# Side-chain changes in a minibinder against a DUF4843 protein

The target was a DUF4843 domain-containing protein from a Flavobacteriales bacterium, possibly one domain of a longer chain.

Target sequence: MRTITTIGVCLGLLVLTGCYKDEVDVAALNTNPWDPDYTGPAFIEVVDERTAGPFPGGVFNQELTIKVDLNVLPVSSSITLRVVDQATGIAFDPVPQQAPGSDTFEFIHFNVTPGVETCYAIAVEVQFSTTRSETYCATP

The site spanned several strands and their neighbouring loops. One target loop presented Phe55, Pro56 and Val59, and another ran from Asp93 to Pro100. The strands supplied nonpolar Ile108 and Phe110, along with charged Glu63, Arg82 and Glu125.

The binder had 68 residues and approached the site with strands, loops and a helix.

Starting sequence: SKRKYVREAAGKEYILEVEELPPFVKYGDINLYHLRIFEDGEELMDRKAHITEKTLYSIIALIFGIPN

Computed backbone of the complex, before any changes:
């Protein structure tokens, strides 16, 4: 009886430990866009791309209209876009939300060179959370 | 506040009008500007941009050659 009881306790601990340690990450399986391993539907889309210029000094600007799918990204507070030049790691000025409930952001990359591609890493930020980046490449 | 910058280049007159607008969301040092650029009175750009004042002056310096 003591040997059976000892085995039973050890098996019970192993089961609890195994269940706990092998617990499925429901957040990753639920396509949580705040998870760095997110594999669900894209939630950032560039819906318009424009090159403006030439301005004085031969200056051109690259304009992007960026849409965030708020059905995929459930938020209860304002959101901000973070945009980074993927090649250099240099961040652009963050783009805060334009109006209550707006899903559309106007981003401008000033002083671009026509014919030179830039790849933008675009992420959504809320308070203390940032989504994974979606890459968009544009050639002005 | 409203600002106006004027430059002549290649026989044309360029005007930048900058108006600071109240943003929906206050985010650090990001301001909201209404930027309009005209070439001989014809509108080349009309955009609202969320940028820092530093970025705004960099744009002005690049296009209009006016240091801060």
């Amino acid at each position: 009886m003591r040997t059976i009881t000892t085995i039973g306790v050890c098996l019970g601990l192993l089961v609890l430990t195994g269940c706990y340690k092998d617990e499925v990450d429901v957040a990753a399986l639920n396509t949580n866009p705040w998870d760095p391993d997110y594999t669900g539907p894209a939630f950032i889309e560039v819906v318009d791309e424009r090159t403006a210029g030439p301005f004085p000094g031969g200056v051109f600007n690259q304009e992007l209209t960026i849409k965030v799918d708020l059905n995929v990204l459930p938020v209860s507070s304002s959101i901000t876009l973070r945009v980074v030049d993927q090649a250099t790691g240099i961040a652009f000025d963050p783009v805060p939300q334009q109006a209550p409930g707006s899903d559309t952001f106007e981003f401008i990359h000033f002083n671009v060179t026509p014919g030179v591609e830039t790849c933008y890493a675009i992420a959504v930020e809320v308070q203390f959370s940032t989504t994974r980046s979606e890459t968009y490449c544009a050639t002005p | 506040s409203k600002r106006k910058y004027v430059r002549e280049a290649a026989g044309k007159e360029y005007i930048l009008e900058v108006e600071e607008l109240p943003p929906f969301v206050k985010y650090g040092d990001i301001n909201l500007y209404h930027l309009r650029i005209f070439e001989d009175g014809e509108e080349l750009m009309d955009r609202k941009a969320h940028i820092t004042e530093k970025t705004l002056y960099s744009i002005i310096a690049l296009i209009f050659g006016i240091p801060n």

Every structure and binding effect described here was computed, and none was measured. Each design was made from the best one so far, called the current lead, and compared with it. Changed residues always belong to the binder.

## Glutamine in place of Tyr27, alanine in place of Ile37, glutamate in place of Ala49 and glutamine in place of Leu62

Predicted binding was greatly weakened relative to the starting design, and no reliable complex emerged. The binder's Tyr27 had reached from a loop to lie against the target's Thr80, Pro94 and Pro96 while hydrogen-bonding to Arg82 and Glu125. Glutamine can form hydrogen bonds but offers prolines no ring to rest on. The other changes shrank or made polar the side chains near the target's Phe55, Ile108 and Val59, so blame could not be assigned.

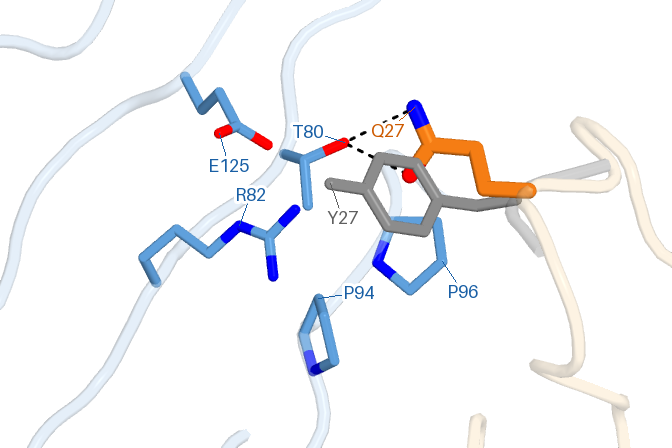
Glutamine in place of Tyr27 near the target's Arg82, Pro94, Pro96 and Glu125, with the old side chain gray, the new one orange and target residues blue. Dashes in these pictures mark polar contacts in a single prediction; the text counts only contacts that most of the models share.

## Methionine in place of Arg7, arginine in place of Ala9, proline in place of Tyr14 and leucine in place of Ile30

In this model, the changes appeared to leave the binder far worse at binding, with no dependable placement. Arg7 and Tyr14, on the binder's first two strands, had contacted the target's Pro56, which Ala9 grazed. Ile30 had rested on the target's Asp93, Pro94 and Pro96. Proline lacks a backbone NH and may have disrupted the second strand.

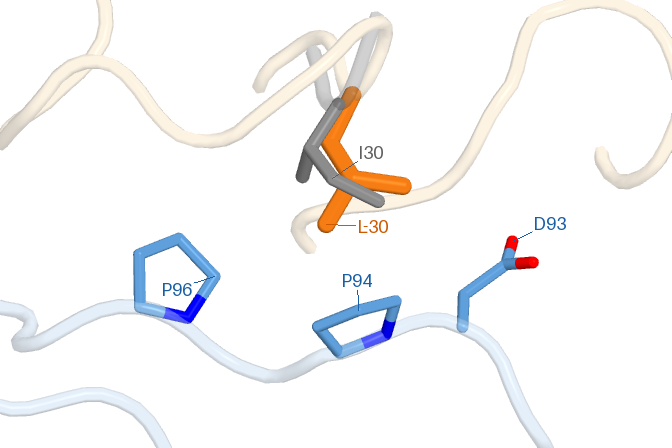
Leucine in place of Ile30, overlaid on the earlier pose, beside the target's Asp93, Pro94 and Pro96.

## Threonine in place of Pro23, asparagine in place of Phe24, glutamate in place of Lys48 and tyrosine in place of His50

According to the structural model, this set sharply decreased binding and left the docking uncertain. The binder's Phe24 had covered the target loop from Gln97 to Pro100, and His50 had met Pro96 and Gln98. Small, polar asparagine probably could not replace that cover. Pro23 had made no lasting contact, while reversing the charge of Lys48 risked repelling the target's nearby Glu106.

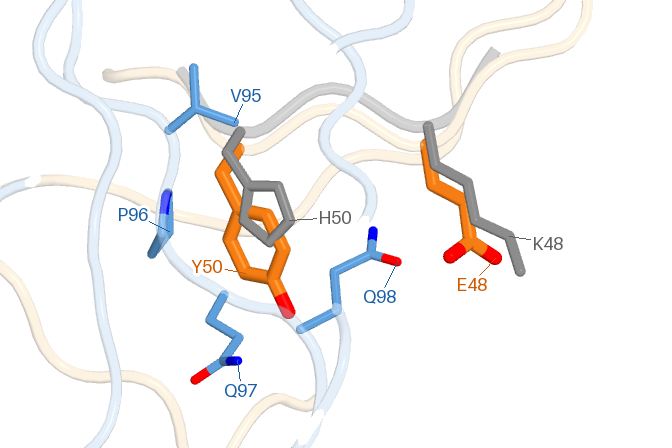
Tyrosine in place of His50 and glutamate in place of Lys48, with the target's Val95 to Gln98.

## Tyrosine in place of Phe24 and valine in place of Ala49

Adding this pair was expected to make binding tighter, and the design became the current lead. Tyr24 kept the ring's contacts with the target's Gln97 to Pro100. On the binder's fourth strand, Val49 settled against the target's Ile108, which alanine had only brushed. Valine suits both a strand and a nonpolar neighbour, making it a plausible contributor, although neither change was tested alone.

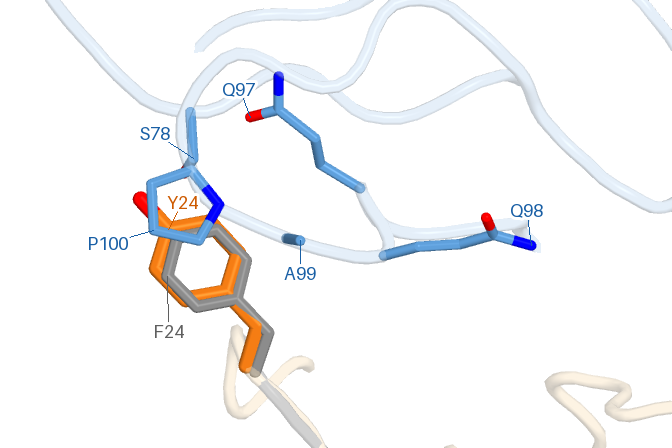
Tyrosine in place of Phe24 beside the target's Ser78 and Gln97 to Pro100.

## Tryptophan in place of Tyr14 and valine in place of Arg47

These changes boosted predicted affinity and were carried forward. The larger ring of Trp14 reached the target's Phe55 as well as Pro56. The binder's Arg47 had touched the target's Ile108 and formed a salt bridge with Glu63, but had also sat near its positive Arg50. Valine gave up both the bridge and that repulsion while still touching Glu63. The trade apparently paid, even though the binder's Val25 slipped away from the target's Pro96.

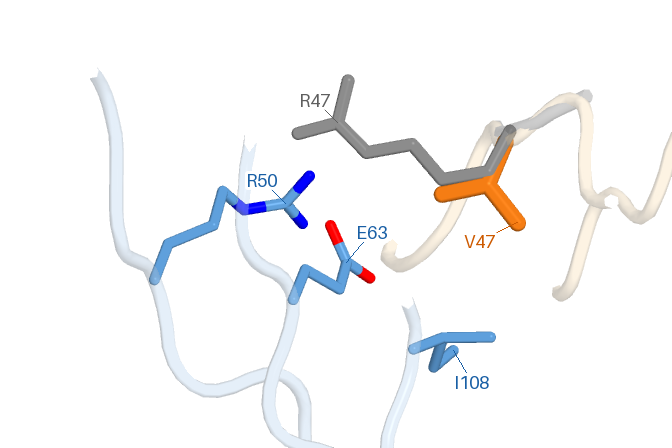
Valine in place of Arg47 near the target's Arg50, Glu63 and Ile108.

## Leucine in place of Glu43, tryptophan in place of Leu44, tyrosine in place of His50 and arginine in place of Thr52

The computed verdict was much weaker binding than the current lead's. Position 43 stayed clear of the target. Trp44 met the target's Gly53 and Phe55, replacing a backbone hydrogen bond to Arg50, and Tyr50 lost histidine's contact with Val95. The binder's Arg52 exchanged threonine's side-chain hydrogen bond to the target's Asp93 for a salt bridge.

Elsewhere, some contacts appeared, but Tyr27 lost its bond to the target's Glu125, and Ile30 left Asp93 and Pro96. The new interactions seemingly came at the expense of a well-fitted loop.

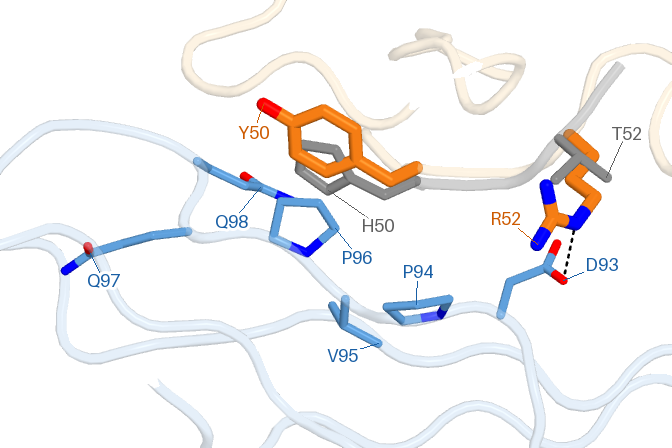
Tyrosine in place of His50 and arginine in place of Thr52, with the target's Asp93 to Gln98.

## Tyrosine in place of Trp14 and glutamine in place of Leu62

The modelled binder appeared worse at binding the target. Returning to tyrosine gave up the target's Phe55 and retained only Pro56. On the binder's helix, Gln62 kept the target's Asn111 but lost Val59. Both changes removed nonpolar contact around the same target loop, a likely reason for the decline.

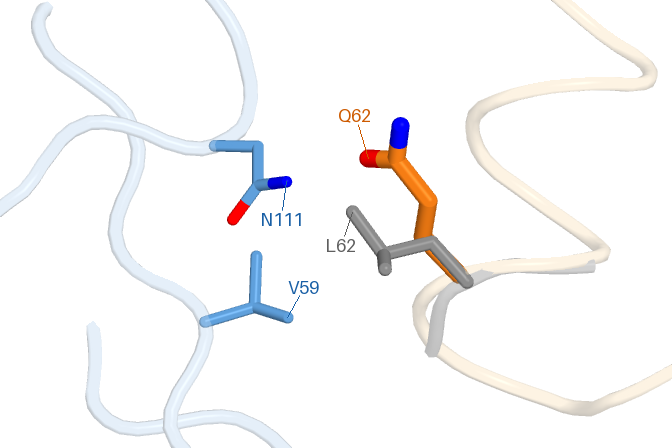
Glutamine in place of Leu62 beside the target's Val59 and Asn111.

## Leucine in place of Trp14, isoleucine in place of Leu35, glutamine in place of Met45 and tyrosine in place of Leu62

The model indicated a steep decrease in binding and gave no trustworthy arrangement. The binder's Trp14 and Met45 had both leaned on the target's Phe55, which smaller leucine and polar glutamine would probably cover less well. Leu35 had only skimmed the target's Phe110, and tyrosine added bulk where Leu62 had met Val59 and Asn111.

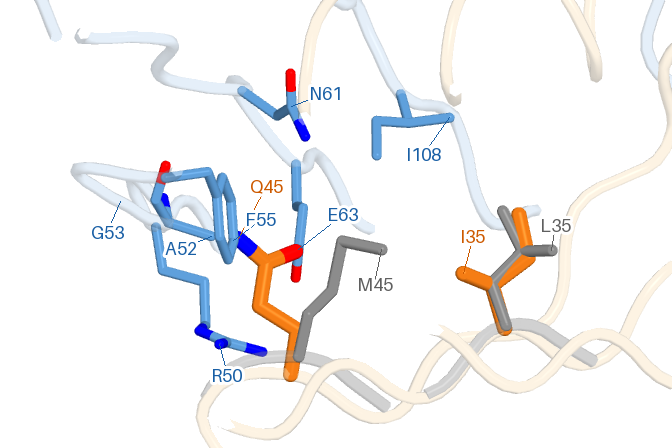
Glutamine in place of Met45 and isoleucine in place of Leu35, overlaid on the earlier pose, with target residues including Phe55, Glu63 and Ile108.

## Leucine in place of Tyr24, alanine in place of Val47, phenylalanine in place of His50 and aspartate in place of Ile63

Adding these changes was expected to make binding far weaker, and the complex could not be placed reliably. The binder's Ile63 had nestled against the target's Phe55, Pro56 and Val59, where burying aspartate's charge would be costly. The design also removed the ring at position 24, shortened position 47 and stripped position 50 of its polar atoms, so several causes were possible.

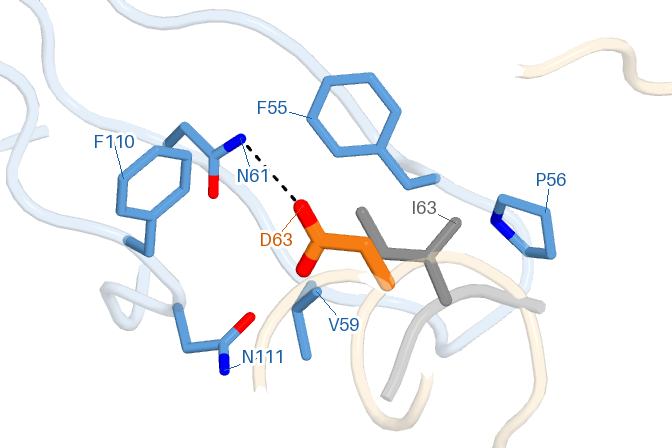
Aspartate in place of Ile63 near the target's Phe55, Pro56 and Val59.

## Tyrosine in place of Leu35 and arginine in place of Ile51

This pair severely compromised predicted affinity, leaving no convincing complex. On the binder's strands, Ile51 had pressed against the target's Phe110, with Leu35 at the edge of contact. A larger ring and a long, charged side chain may have crowded this nonpolar spot.

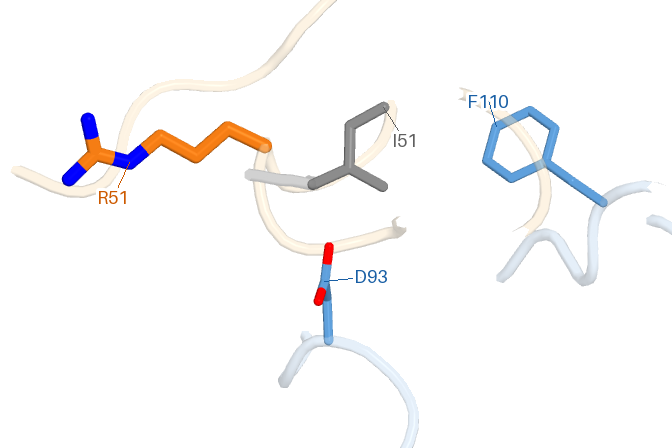
Arginine in place of Ile51, overlaid on the earlier pose, near the target's Asp93 and Phe110.

## Isoleucine in place of Tyr27 and phenylalanine in place of Leu62

Computed binding fell far below that of the current lead. Ile27 still touched the target's Thr80 and Pro96 but lost Pro94 and the hydrogen bonds to Arg82 and Glu125, which a hydrocarbon side chain cannot make. The binder's Ile30 also left the target's Asp93. Phe62, despite its size, only grazed the target's Pro56, Val59 and Asn111, suggesting a poor fit for a rigid ring.

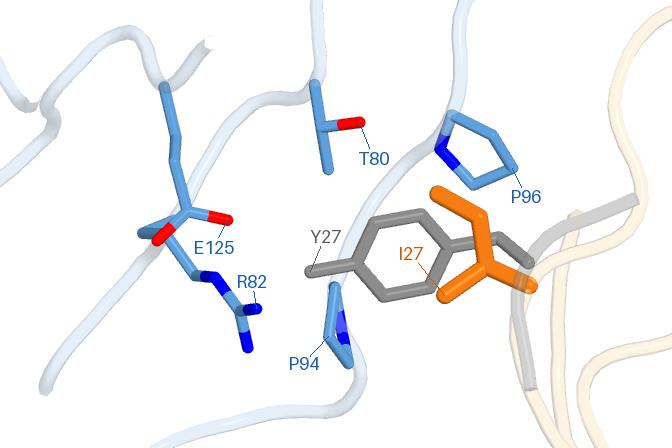
Isoleucine in place of Tyr27 among the target's Thr80, Arg82, Pro94, Pro96 and Glu125.

## Valine in place of Trp14 and asparagine in place of Ile63

In this model, the binder appeared much worse at binding and found no well-defined position. Both original residues had contacted the target's Phe55 and Pro56. Valine has far less reach than tryptophan, and asparagine's amide prefers water, so this loop probably lost nonpolar support from strand and helix at once.

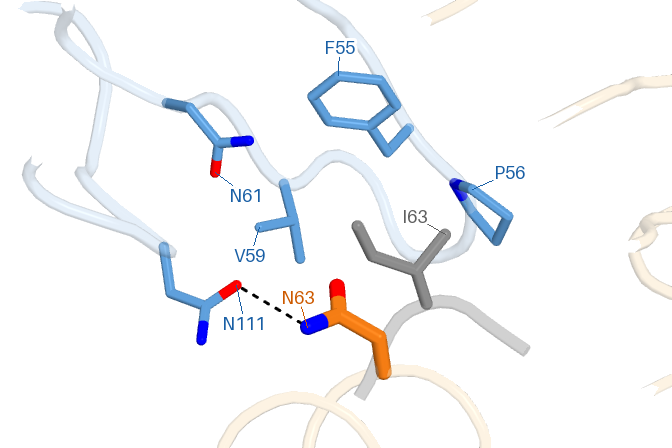
Asparagine in place of Ile63 beside the target's Phe55, Pro56 and Val59.

## Leucine in place of Ala9, histidine in place of Tyr24, leucine in place of Val25 and phenylalanine in place of Ile30

According to the structural model, these changes greatly decreased binding. Leu9 stayed on the target's Pro56, His24 kept its loop contacts and added a hydrogen bond to Ser78, and Leu25 met Ser78 and Pro96 more fully. Phe30, however, lost the target's Pro96.

The binder gained contacts with the target's Pro56 and Gly57 through residues 64 and 63, while Arg7 left Pro56, Ile51 left Phe110 and Thr52 lost its backbone bond to Asp93. This suggested a shifted fit, but the mixed contacts did not clearly explain so large a drop.

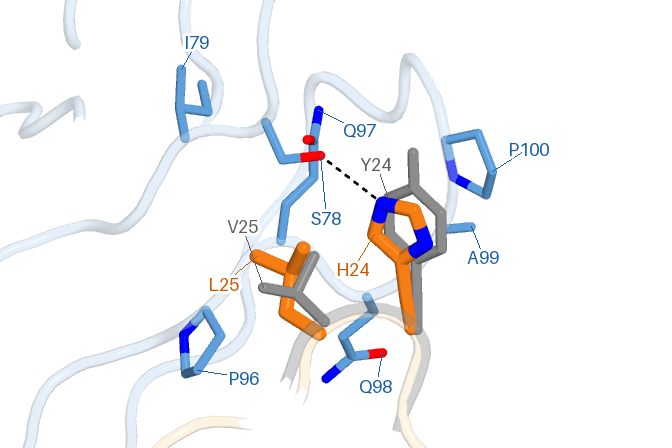
Histidine in place of Tyr24 and leucine in place of Val25, with the target's Ser78, Ile79 and Pro96 to Pro100.

## Tyrosine in place of Val25 and methionine in place of His50

Adding the pair was expected to weaken binding greatly. Tyr25 turned glancing loop contacts into firmer ones with the target's Ser78 and Pro96 and hydrogen-bonded to Thr80, while the binder's Lys48 gained a backbone bond to Gln98. Against that, Met50 lost the target's Val95 and Tyr24 lost Gln97. These modest losses left the size of the effect unexplained.

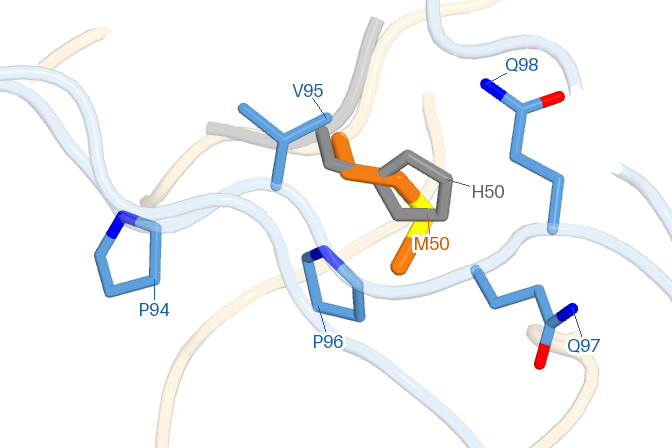
Methionine in place of His50 beside the target's Pro94 to Gln98.

## Aspartate in place of Trp14, isoleucine in place of Tyr27, aspartate in place of Lys48 and methionine in place of Ile63

The changes badly compromised predicted affinity, and no credible docking remained. Asp14 replaced a ring on the target's Phe55 and Pro56 with a charge, Ile27 removed a hydrogen-bonding group, and Asp48 risked repelling the target's Glu106. Amid these disruptions, the effect of the still nonpolar Met63 could not be read.

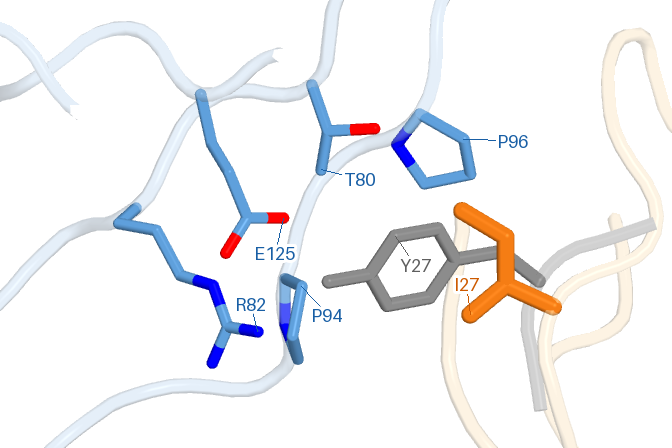
Isoleucine in place of Tyr27, overlaid on the earlier pose, near the target's Arg82, Pro94, Pro96 and Glu125.

## Isoleucine in place of Val49 and methionine in place of Leu62

Predicted binding was about unchanged, and the current lead was kept. Ile49 extended from the target's Ile108 to Phe110, but the binder's Ile51 lost Phe110, perhaps cancelling the gain. Met62 preserved leucine's contacts with the target's Val59 and Asn111, consistent with a flexible nonpolar chain being tolerated there.

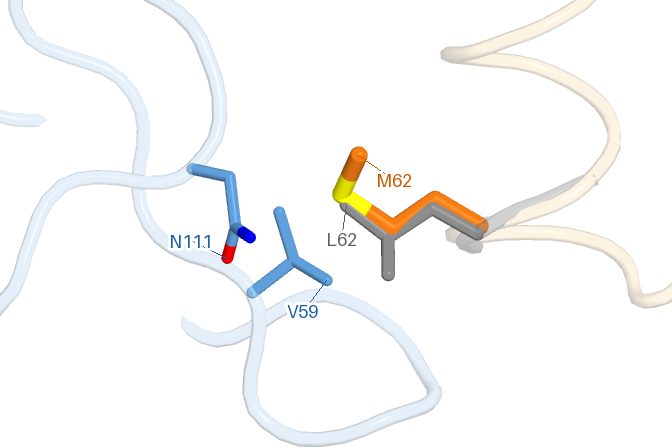
Methionine in place of Leu62 beside the target's Val59 and Asn111.

## Phenylalanine in place of Ile37, Met45 and His50, and arginine in place of Ile63

The modelled binder appeared far worse at binding, without a settled position on the target. Ile37, Met45 and Ile63 had all contacted the target's Phe55. Added rings may have overfilled that space while arginine brought a charge into it. Replacing His50 also altered the side chain facing the target's Val95, Pro96 and Gln98.

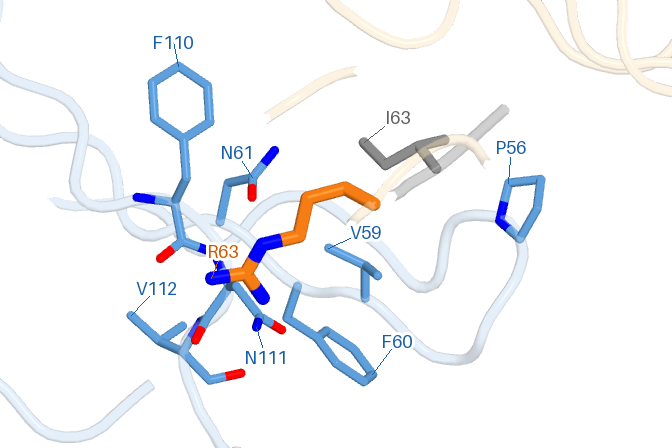
Arginine in place of Ile63, overlaid on the earlier pose, with target residues including Pro56, Val59 and Phe110.

## Leucine in place of Glu43, glutamine in place of Leu44, and methionine in place of Leu62 and Ile63

According to the structural model, these changes increased binding, and the design became the current lead. Leu43 made no lasting target contact, and Gln44 grazed the target's Phe55 without the earlier backbone bond to Arg50. Met62 retained Asn111 but lost Val59, while Met63 retained Phe55 and Val59 but lost Pro56. The binder's Val25 regained the target's Pro96, and Ala9 left Pro56. These contacts did not account for the gain, though the flexible methionines may have eased the helix's fit.

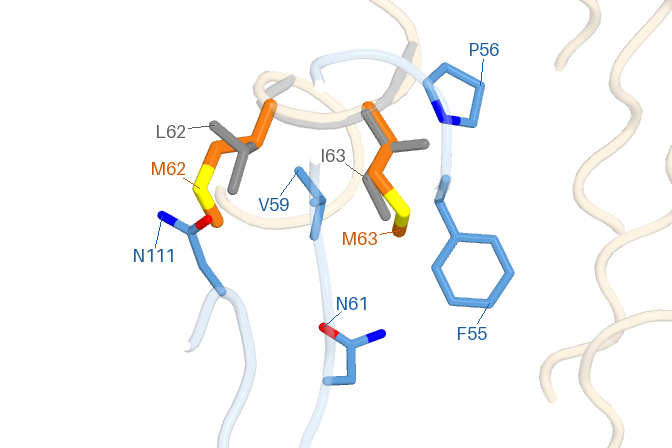
Methionine in place of Leu62 and Ile63, with the target's Phe55, Pro56, Val59, Asn61 and Asn111.

## The best design

That design was the best overall, with a confidently modelled interface and far better predicted binding than the start. It carried Trp14, Tyr24, Leu43, Gln44, Val47, Val49, Met62 and Met63.

Final sequence: SKRKYVREAAGKEWILEVEELPPYVKYGDINLYHLRIFEDGELQMDVKVHITEKTLYSIIAMMFGIPN

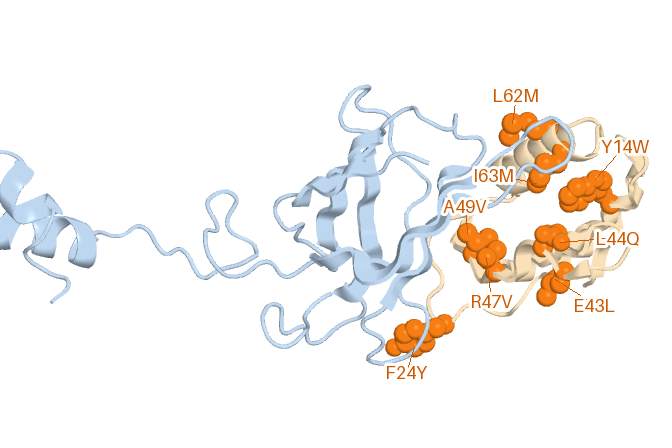
The whole final complex, with the target pale blue, the binder pale orange and side chains that differ from the start as orange spheres.

## What the predictions favor

Because changes always came in groups, these preferences are inferences. Around the target's Phe55, Pro56 and Val59, the predictions favor nonpolar cover from the binder: a large ring such as Trp14, supported by Ile37 and Met45, with leucine or methionine at 62 and isoleucine or methionine at 63. At the target's Ile108 and Phe110, they favor branched nonpolar side chains such as Val47, Val49, Ile51 and Ile59.

Along the target's Asp93 to Pro100 loop, they favor shape combined with hydrogen bonding. That means tyrosine or phenylalanine at binder position 24, Ile30 and His50 against the loop, Thr52 and Thr55 bonded to Asp93, and Tyr27 resting on the prolines while bonding to Arg82 and Glu125.

The changes to avoid are those seen only in designs predicted to bind worse: nonaromatic residues at binder position 14, polar or charged ones at 51 or 63, glutamine or rings at 62, and the replacements tried for Tyr27, Ile30 or His50. A new salt bridge or hydrogen bond did not by itself ensure better predicted binding, so the existing fit deserves protection first.